Student: An arginine on a loop of the target meets both chains of this antibody Fv. The target is a DUF6916 domain-containing protein from Gammaproteobacteria.

Target sequence: MLIDLQGLTAQAFSSELGQVFTAHTVPDPVQLILHNVIEGREVGGGFRTPFSLIFTTPMNVLLLEAQYRLSSPSGRDYELYLAPLAATPGDQRHYQALFS

Starting design: VH: QVELVQSGAEVKKPGESLKISCKGSGYAFTLFAIGWVRQAPGKGLEWMGEIYPKYSKTEYSPSFQGQVTISADKSISTAYLQWSSLKASDTAMYYCARINVFNNGLFYWGQGTLVTVSS VL: DIALTQPASVSGSPGQSITISCTGTSSDVGDSNSLSWYQQHPGKAPKLMIYEVSKRTSGVSNRFSGSKSGNTASLTISGLQAEDEADYYCSSYVSSLNIFVFGGGTKLTVL

The predicted pose of the binder on its target:
Amino acid sequence: MLIDLQGLTAQAFSSELGQVFTAHTVPDPVQLILHNVIEGREVGGGFRTPFSLIFTTPMNVLLLEAQYRLSSPSGRDYELYLAPLAATPGDQRHYQALFS
Amino acid sequence: QVELVQSGAEVKKPGESLKISCKGSGYAFTLFAIGWVRQAPGKGLEWMGEIYPKYSKTEYSPSFQGQVTISADKSISTAYLQWSSLKASDTAMYYCARINVFNNGLFYWGQGTLVTVSS
Amino acid sequence: DIALTQPASVSGSPGQSITISCTGTSSDVGDSNSLSWYQQHPGKAPKLMIYEVSKRTSGVSNRFSGSKSGNTASLTISGLQAEDEADYYCSSYVSSLNIFVFGGGTKLTVL
């Protein structure tokens, strides 16, 4: 079920922290783990406070900055814009899904 | 790939108006803020201000409040920096940069626009 | 008045480690996690090297590291190389004012 992003807040994702989402990429889907939820600067004017989700992948997975369709474990589908964060010389890559 | 392309160099006289541009491509323009940074010849970087295009929300450094106008046209993914009356002290390199508003990093920069104001 | 103070210049020989300091107040350094470091070669736009005090931007060598103690942030470059010769700027986002501030810049010379 494709979810309308406009009504969502950071709280909507708190129960899914640590859960595995699937990005419907080609040639094969990619699994991401929801690692964190971060609220941004308040913008006022009745607008939703921007927030972001931090997803992780193994280092051998590389996603470019783009819009992706992600499915949650609960069967919800999201059209999310993912931006890679700095790769660390560590175990995982980090990606930021932006809600503004 | 993410790219910010700025308008070309300008040679102006004091008192003239000017509007320079910063076109974003390869990304969702409205999801990020765009900032402007001045660098006078041989000097350091100075923050001028920013616009968050989705909200048409601007913030200015106190030093530049009332001195310039920052704006954006979402339909062509372009931010602008504008003077109504240039001064010789406005001679500088002007950079635009895409701001990650969650970690406050300026990860992508334009190539710069050199503005020269002389009589 | 908000200012981040950096030394005007530092120098080192190839292979050495050097540290560039960035000193401010509690509001722009001490209590802020939004401290960044930029490298600028002559004629080029700045390049983000470090964000959130100590996180390296993708593709930046682990020879670059960032840290903070009190109201002073530090950029350390180990194993100094000729290409490290550049200007370096610290920057912070001051949330109470909704603006960024830059340090005055440090010229690194590799001898």

What surrounds that arginine?

Tutor: Target Arg41 forms a salt bridge with heavy Glu50, hydrogen-bonds to heavy Asn104 and light Tyr93, and rests against heavy Val101. All structures and outcomes here are computed predictions, judged at the interface, rather than measurements. Numbering is sequential along each chain, and heavy or light marks an antibody residue.

Student: Heavy Tyr52, in CDR-H2, only grazes target Pro50 and Ser100. What would you expect swapping tyrosine 52 to aspartate to do to binding, if anything?

Tutor: Probably strengthen it, so this becomes the best design so far. Heavy Asp52 has no steady target contact, though heavy Leu31 now reaches target Ser100. Removing the ring may let its neighbours settle, but the contacts offer no firm explanation.

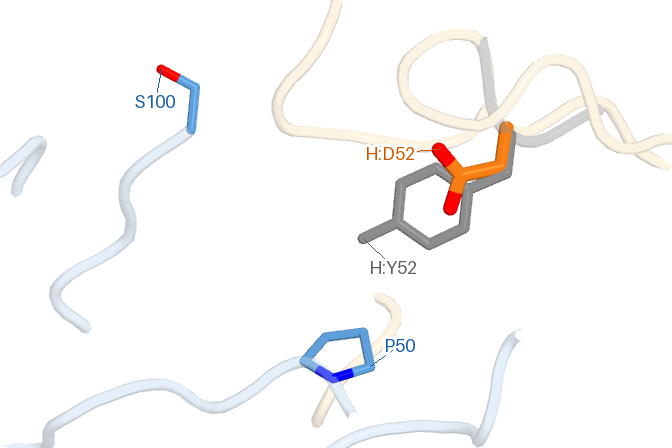
Heavy tyrosine 52 to aspartate, with the old side chain gray, the new one orange, and target Pro50 and Ser100 blue. Only one of the repeated predictions is pictured each time, with dashes for its possible hydrogen bonds; some don't hold up in repeat predictions, and the text doesn't count them.

Student: Heavy Tyr27, in CDR-H1, brushes target Glu65 and Tyr81. True or false: swapping tyrosine 27 to valine would outperform the best design so far.

Tutor: False, it is predicted to underperform badly. The antibody can no longer be placed reliably on the target. Since the tyrosine touches so little, its ring may matter more for supporting the loop.

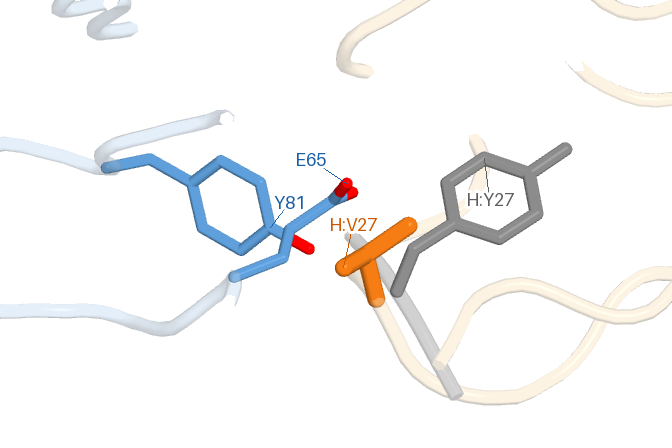
Heavy tyrosine 27 to valine, overlaid on the earlier pose beside target Glu65 and Tyr81.

Student: Heavy Asn100, in CDR-H3, hydrogen-bonds to target Gln96. Is it true that asparagine 100 to serine would leave binding unaffected?

Tutor: No, predicted binding drops sharply, and no dependable complex emerges. Serine can form hydrogen bonds too, but it may be too short to reach that glutamine.

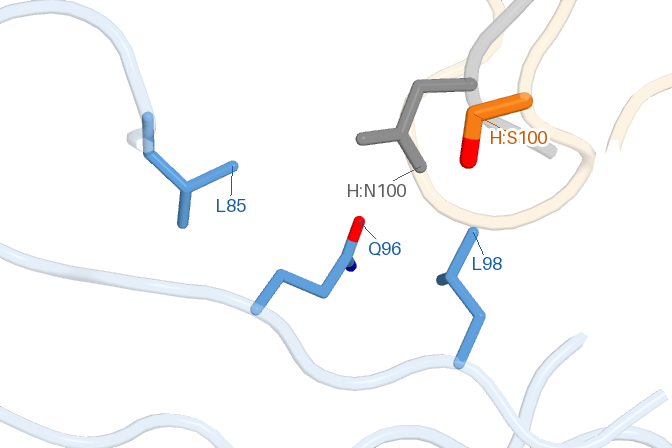
Heavy asparagine 100 to serine, with target Leu85, Gln96 and Leu98.

Student: Back at heavy Tyr27, with its faint touch on target Glu65 and Tyr81, is binding gained or reduced with tyrosine 27 to tryptophan?

Tutor: Neither; it is predicted to be about the same, so tyrosine stays. The tryptophan lies against target Tyr81, and the backbone of heavy Gly26 gains a hydrogen bond to that residue, while heavy Ala28 loses contact with it. Another large aromatic ring apparently serves where valine cannot.

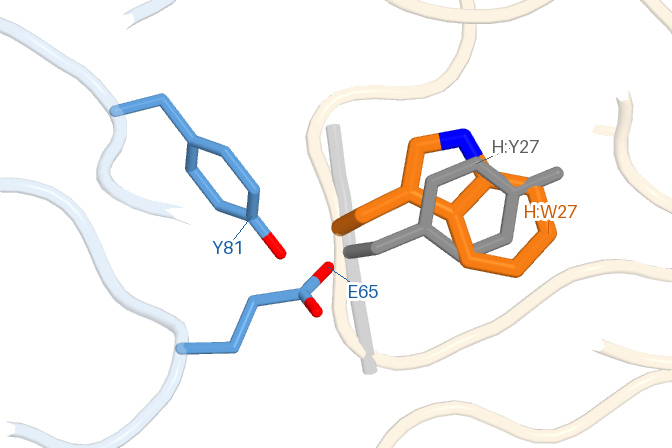
Heavy tyrosine 27 to tryptophan, near target Glu65 and Tyr81.

Student: Next door, heavy Ala28 sits against target Tyr81. Is alanine 28 to isoleucine worth pursuing?

Tutor: Yes, it is predicted to bind better, and it joins heavy Asp52 in the best design so far. Heavy Ile28 keeps the same partner, and its larger nonpolar side chain probably covers more of the aromatic ring.

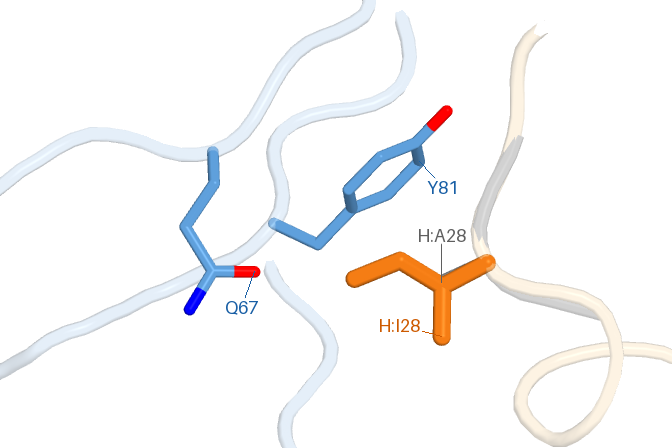
Heavy alanine 28 to isoleucine, with target Gln67 and Tyr81.

Student: Heavy Phe102, in CDR-H3, nestles among target Ile38, Glu39, Gly40, Pro50, Phe51, Ser52, Gln96 and Leu98. Describe how the design with phenylalanine 102 to arginine binds compared with the best so far.

Tutor: It is expected to bind far more weakly, and its position on the target becomes uncertain. This partly nonpolar pocket probably suits a flat ring much better than a flexible side chain whose charge is costly to bury.

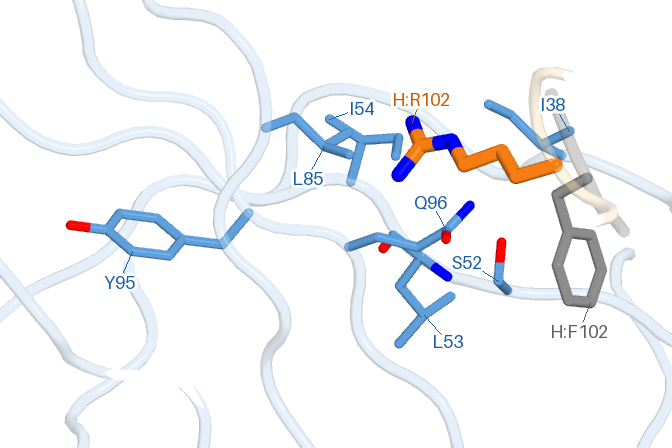
Heavy phenylalanine 102 to arginine, overlaid on the earlier pose among target residues including Ile38, Ser52 and Gln96.

Student: Heavy Asn104, in the same loop, hydrogen-bonds to target Arg41. What would you expect from asparagine 104 to leucine?

Tutor: Probably much weaker binding, with no trustworthy bound arrangement. Leucine is similar in size but has no side-chain oxygen to accept the arginine's hydrogen bond, which may account for the loss.

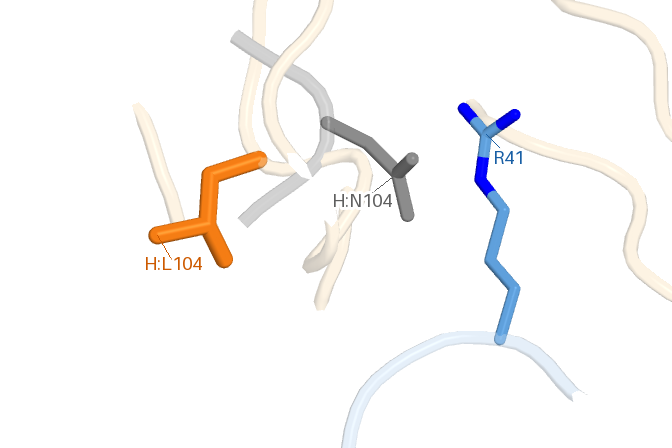
Heavy asparagine 104 to leucine, overlaid on the earlier pose beside target Arg41.

Student: Heavy Tyr27 still skims target Glu65 and Tyr81. True or false: tyrosine 27 to aspartate would beat the best design so far.

Tutor: False, its predicted binding falls far short, and the complex is left unresolved. Like valine, aspartate removes the aromatic bulk that tryptophan preserves. A negative charge near target Glu65 could add to the cost.

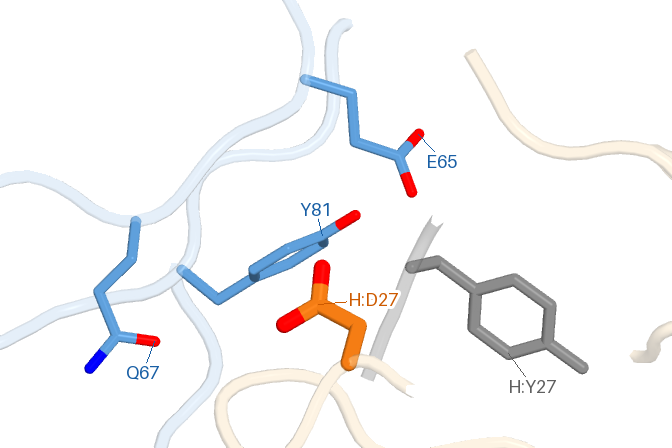
Heavy tyrosine 27 to aspartate, overlaid on the earlier pose with target Glu65, Gln67 and Tyr81.

Student: Is it true that heavy asparagine 100 to leucine, replacing the hydrogen-bond partner of target Gln96, would leave binding unaffected?

Tutor: No, computed binding falls steeply, with no reliable placement to inspect. Leucine roughly keeps the size of asparagine without its amide, suggesting that filling the space is not enough.

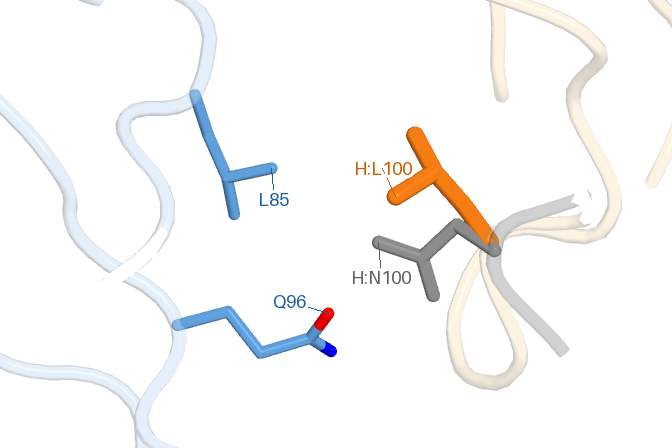
Heavy asparagine 100 to leucine, overlaid on the earlier pose near target Leu85 and Gln96.

Student: Take heavy Phe102 again, in its pocket by target Ile38, Phe51 and Leu98. Is binding gained or reduced with phenylalanine 102 to leucine?

Tutor: Greatly reduced, according to the prediction, which finds no convincing fit. Leucine is nonpolar yet fares badly, as arginine does, so the pocket seems to need the ring's size and shape.

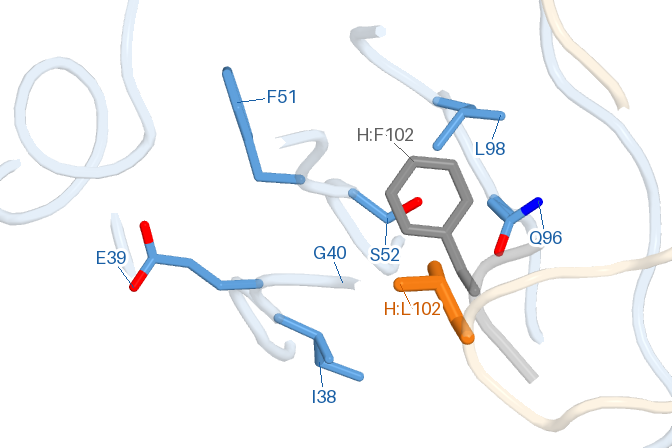
Heavy phenylalanine 102 to leucine, among target residues including Ile38, Phe51, Ser52 and Leu98.

Student: Light Phe100, in CDR-L3, makes only glancing contact with target Arg41. Is phenylalanine 100 to tryptophan worth pursuing?

Tutor: No, it is predicted to bind far worse, and how it would dock is unclear. That slight contact does not explain the loss. The larger ring might crowd the antibody residues gathered around the arginine.

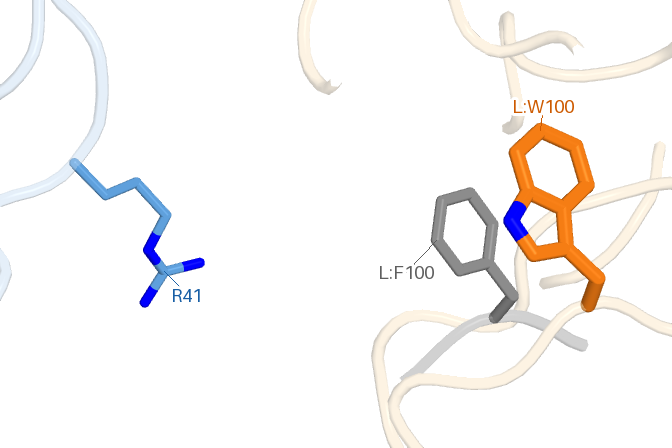
Light phenylalanine 100 to tryptophan, beside target Arg41.

Student: Heavy Lys54, in CDR-H2, just reaches Phe99 and Ser100 at the end of the target chain. Describe how lysine 54 to phenylalanine compares with the best design so far.

Tutor: Modelled binding is much weaker, and the bound geometry is in doubt. The contacts give little explanation, though a rigid, oily ring may be ill suited to a spot that accommodates a flexible, charged side chain.

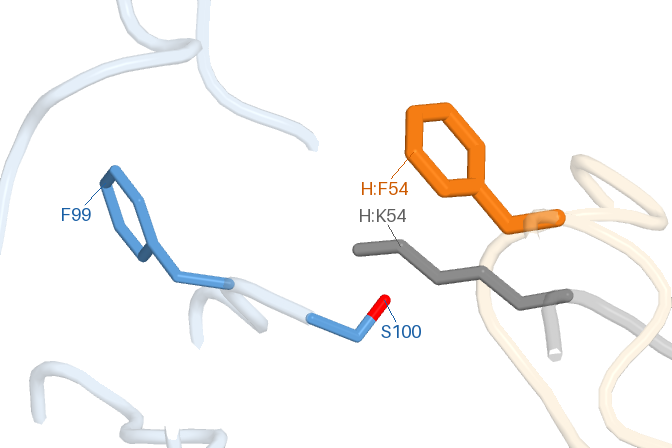
Heavy lysine 54 to phenylalanine, with target Phe99 and Ser100.

Student: Heavy Asn100 still holds its hydrogen bond to target Gln96. What would you expect asparagine 100 to isoleucine to do?

Tutor: Probably weaken binding greatly, again without a credible complex. Serine, leucine and isoleucine all lack the amide, so its combination of reach and hydrogen bonding is likely what this position needs.

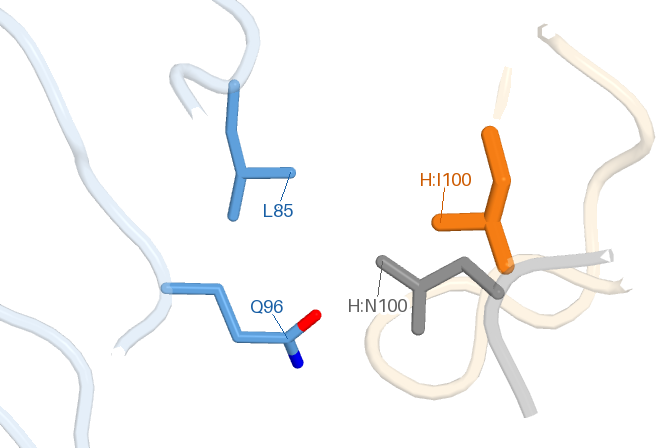
Heavy asparagine 100 to isoleucine, overlaid on the earlier pose with target Leu85 and Gln96.

Student: Heavy Lys57, in CDR-H2, hydrogen-bonds to the backbone of target Val43. True or false: lysine 57 to asparagine would outperform the best design so far.

Tutor: True, by a wide predicted margin, and the swap is kept. Heavy Asn57 retains that hydrogen bond and also presses against target Val43, as heavy Glu50 and Asp52 now do. Heavy Val101 gains a backbone-to-backbone hydrogen bond with target Arg41. Meanwhile, heavy Tyr55 leaves target Val43 and Phe47, and heavy Leu31 leaves target Phe99. The shorter side chain plausibly lets this target loop draw closer.

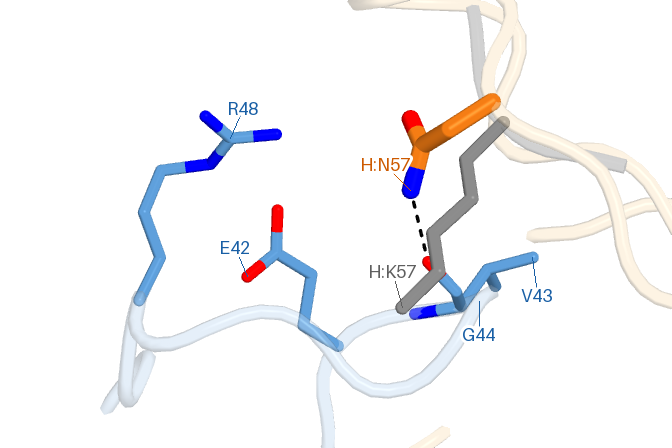
Heavy lysine 57 to asparagine, with target Glu42, Val43, Gly44 and Arg48.

Student: Heavy Tyr108, in CDR-H3, has marginal contact with target Glu65. Is it true that tyrosine 108 to asparagine would leave binding unaffected?

Tutor: Yes, predicted binding is essentially unaffected, and the swap is not carried forward. The asparagine finds no lasting partner on the target, so the original touch probably contributes little.

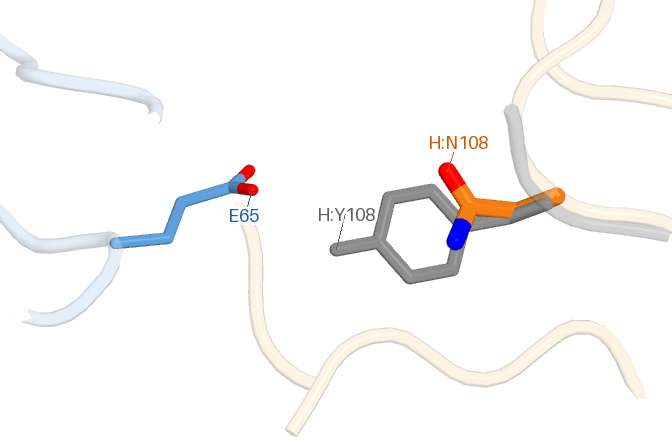
Heavy tyrosine 108 to asparagine, near target Glu65.

Student: Heavy Asp52 now lies against target Val43. Is binding gained or reduced with aspartate 52 to tyrosine, restoring the starting residue?

Tutor: Reduced in the prediction, so aspartate stays. The tyrosine also meets target Val43, and heavy Tyr55 returns there, but heavy Glu50 loses that contact. Heavy Leu31 regains target Phe99, and heavy Asn57 reaches target Gly44. Despite those additions, the smaller, acidic residue is favored in both backgrounds, perhaps because it leaves the target loop more room.

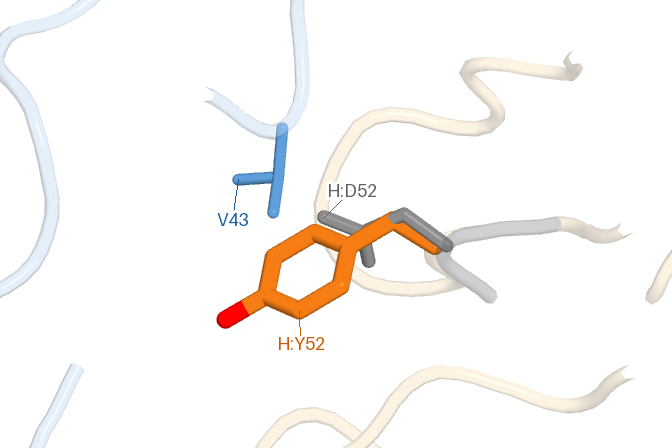
Heavy aspartate 52 to tyrosine, beside target Val43.

Student: Heavy Glu59, also in CDR-H2, rests on target Gly44. Is glutamate 59 to proline worth pursuing?

Tutor: No, it is expected to bind far worse. Proline makes no stable target contact, heavy Glu50 and Asp52 come away from target Val43, and heavy Asn57 loses its hydrogen bond there. Heavy Leu31 and Tyr55 regain contacts, but heavy Lys54 ends up near the like charge of target Arg48. Proline's constrained backbone may distort the surface that receives the target loop.

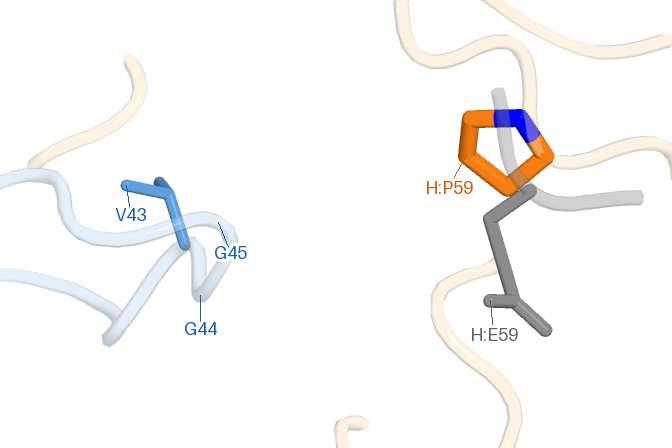
Heavy glutamate 59 to proline, with target Val43, Gly44 and Gly45.

Student: Which design comes out best overall?

Tutor: The one with three heavy swaps: alanine 28 to isoleucine, tyrosine 52 to aspartate and lysine 57 to asparagine. It is predicted to bind far better than the start, with moderate confidence in its interface.

Final design: VH: QVELVQSGAEVKKPGESLKISCKGSGYIFTLFAIGWVRQAPGKGLEWMGEIDPKYSNTEYSPSFQGQVTISADKSISTAYLQWSSLKASDTAMYYCARINVFNNGLFYWGQGTLVTVSS VL: DIALTQPASVSGSPGQSITISCTGTSSDVGDSNSLSWYQQHPGKAPKLMIYEVSKRTSGVSNRFSGSKSGNTASLTISGLQAEDEADYYCSSYVSSLNIFVFGGGTKLTVL

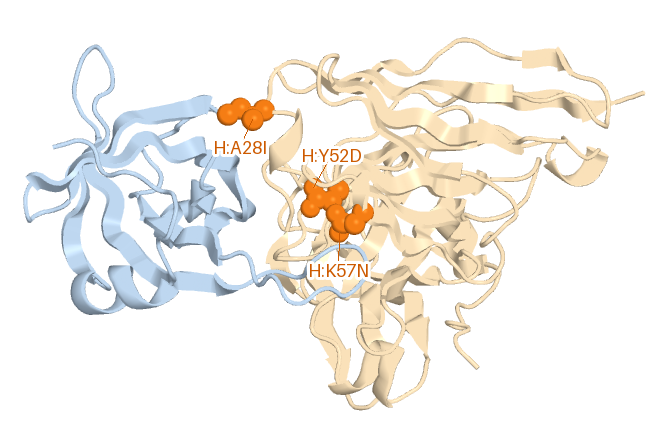
The final complex, with the target pale blue, the antibody pale orange and the changed side chains as orange spheres.

Student: What does this target want from a binder?

Tutor: The predictions favor a CDR-H3 with a phenylalanine ring at heavy 102 for the pocket, and asparagine amides at heavy 100 and 104 for target Gln96 and Arg41. Salt bridges from heavy Glu50 to target Arg41 and from heavy Arg98 to target Glu65 persist, though no swap tests them.

Near target Tyr81, they favor a large aromatic at heavy 27 and isoleucine over alanine at heavy 28. Along target Val43, they favor short polar side chains: aspartate at heavy 52 and asparagine at heavy 57.

They argue against giving up those rings or amides, and against proline at heavy 59, phenylalanine at heavy 54 or tryptophan at light 100. Even a residue that scarcely meets the target can be costly to replace.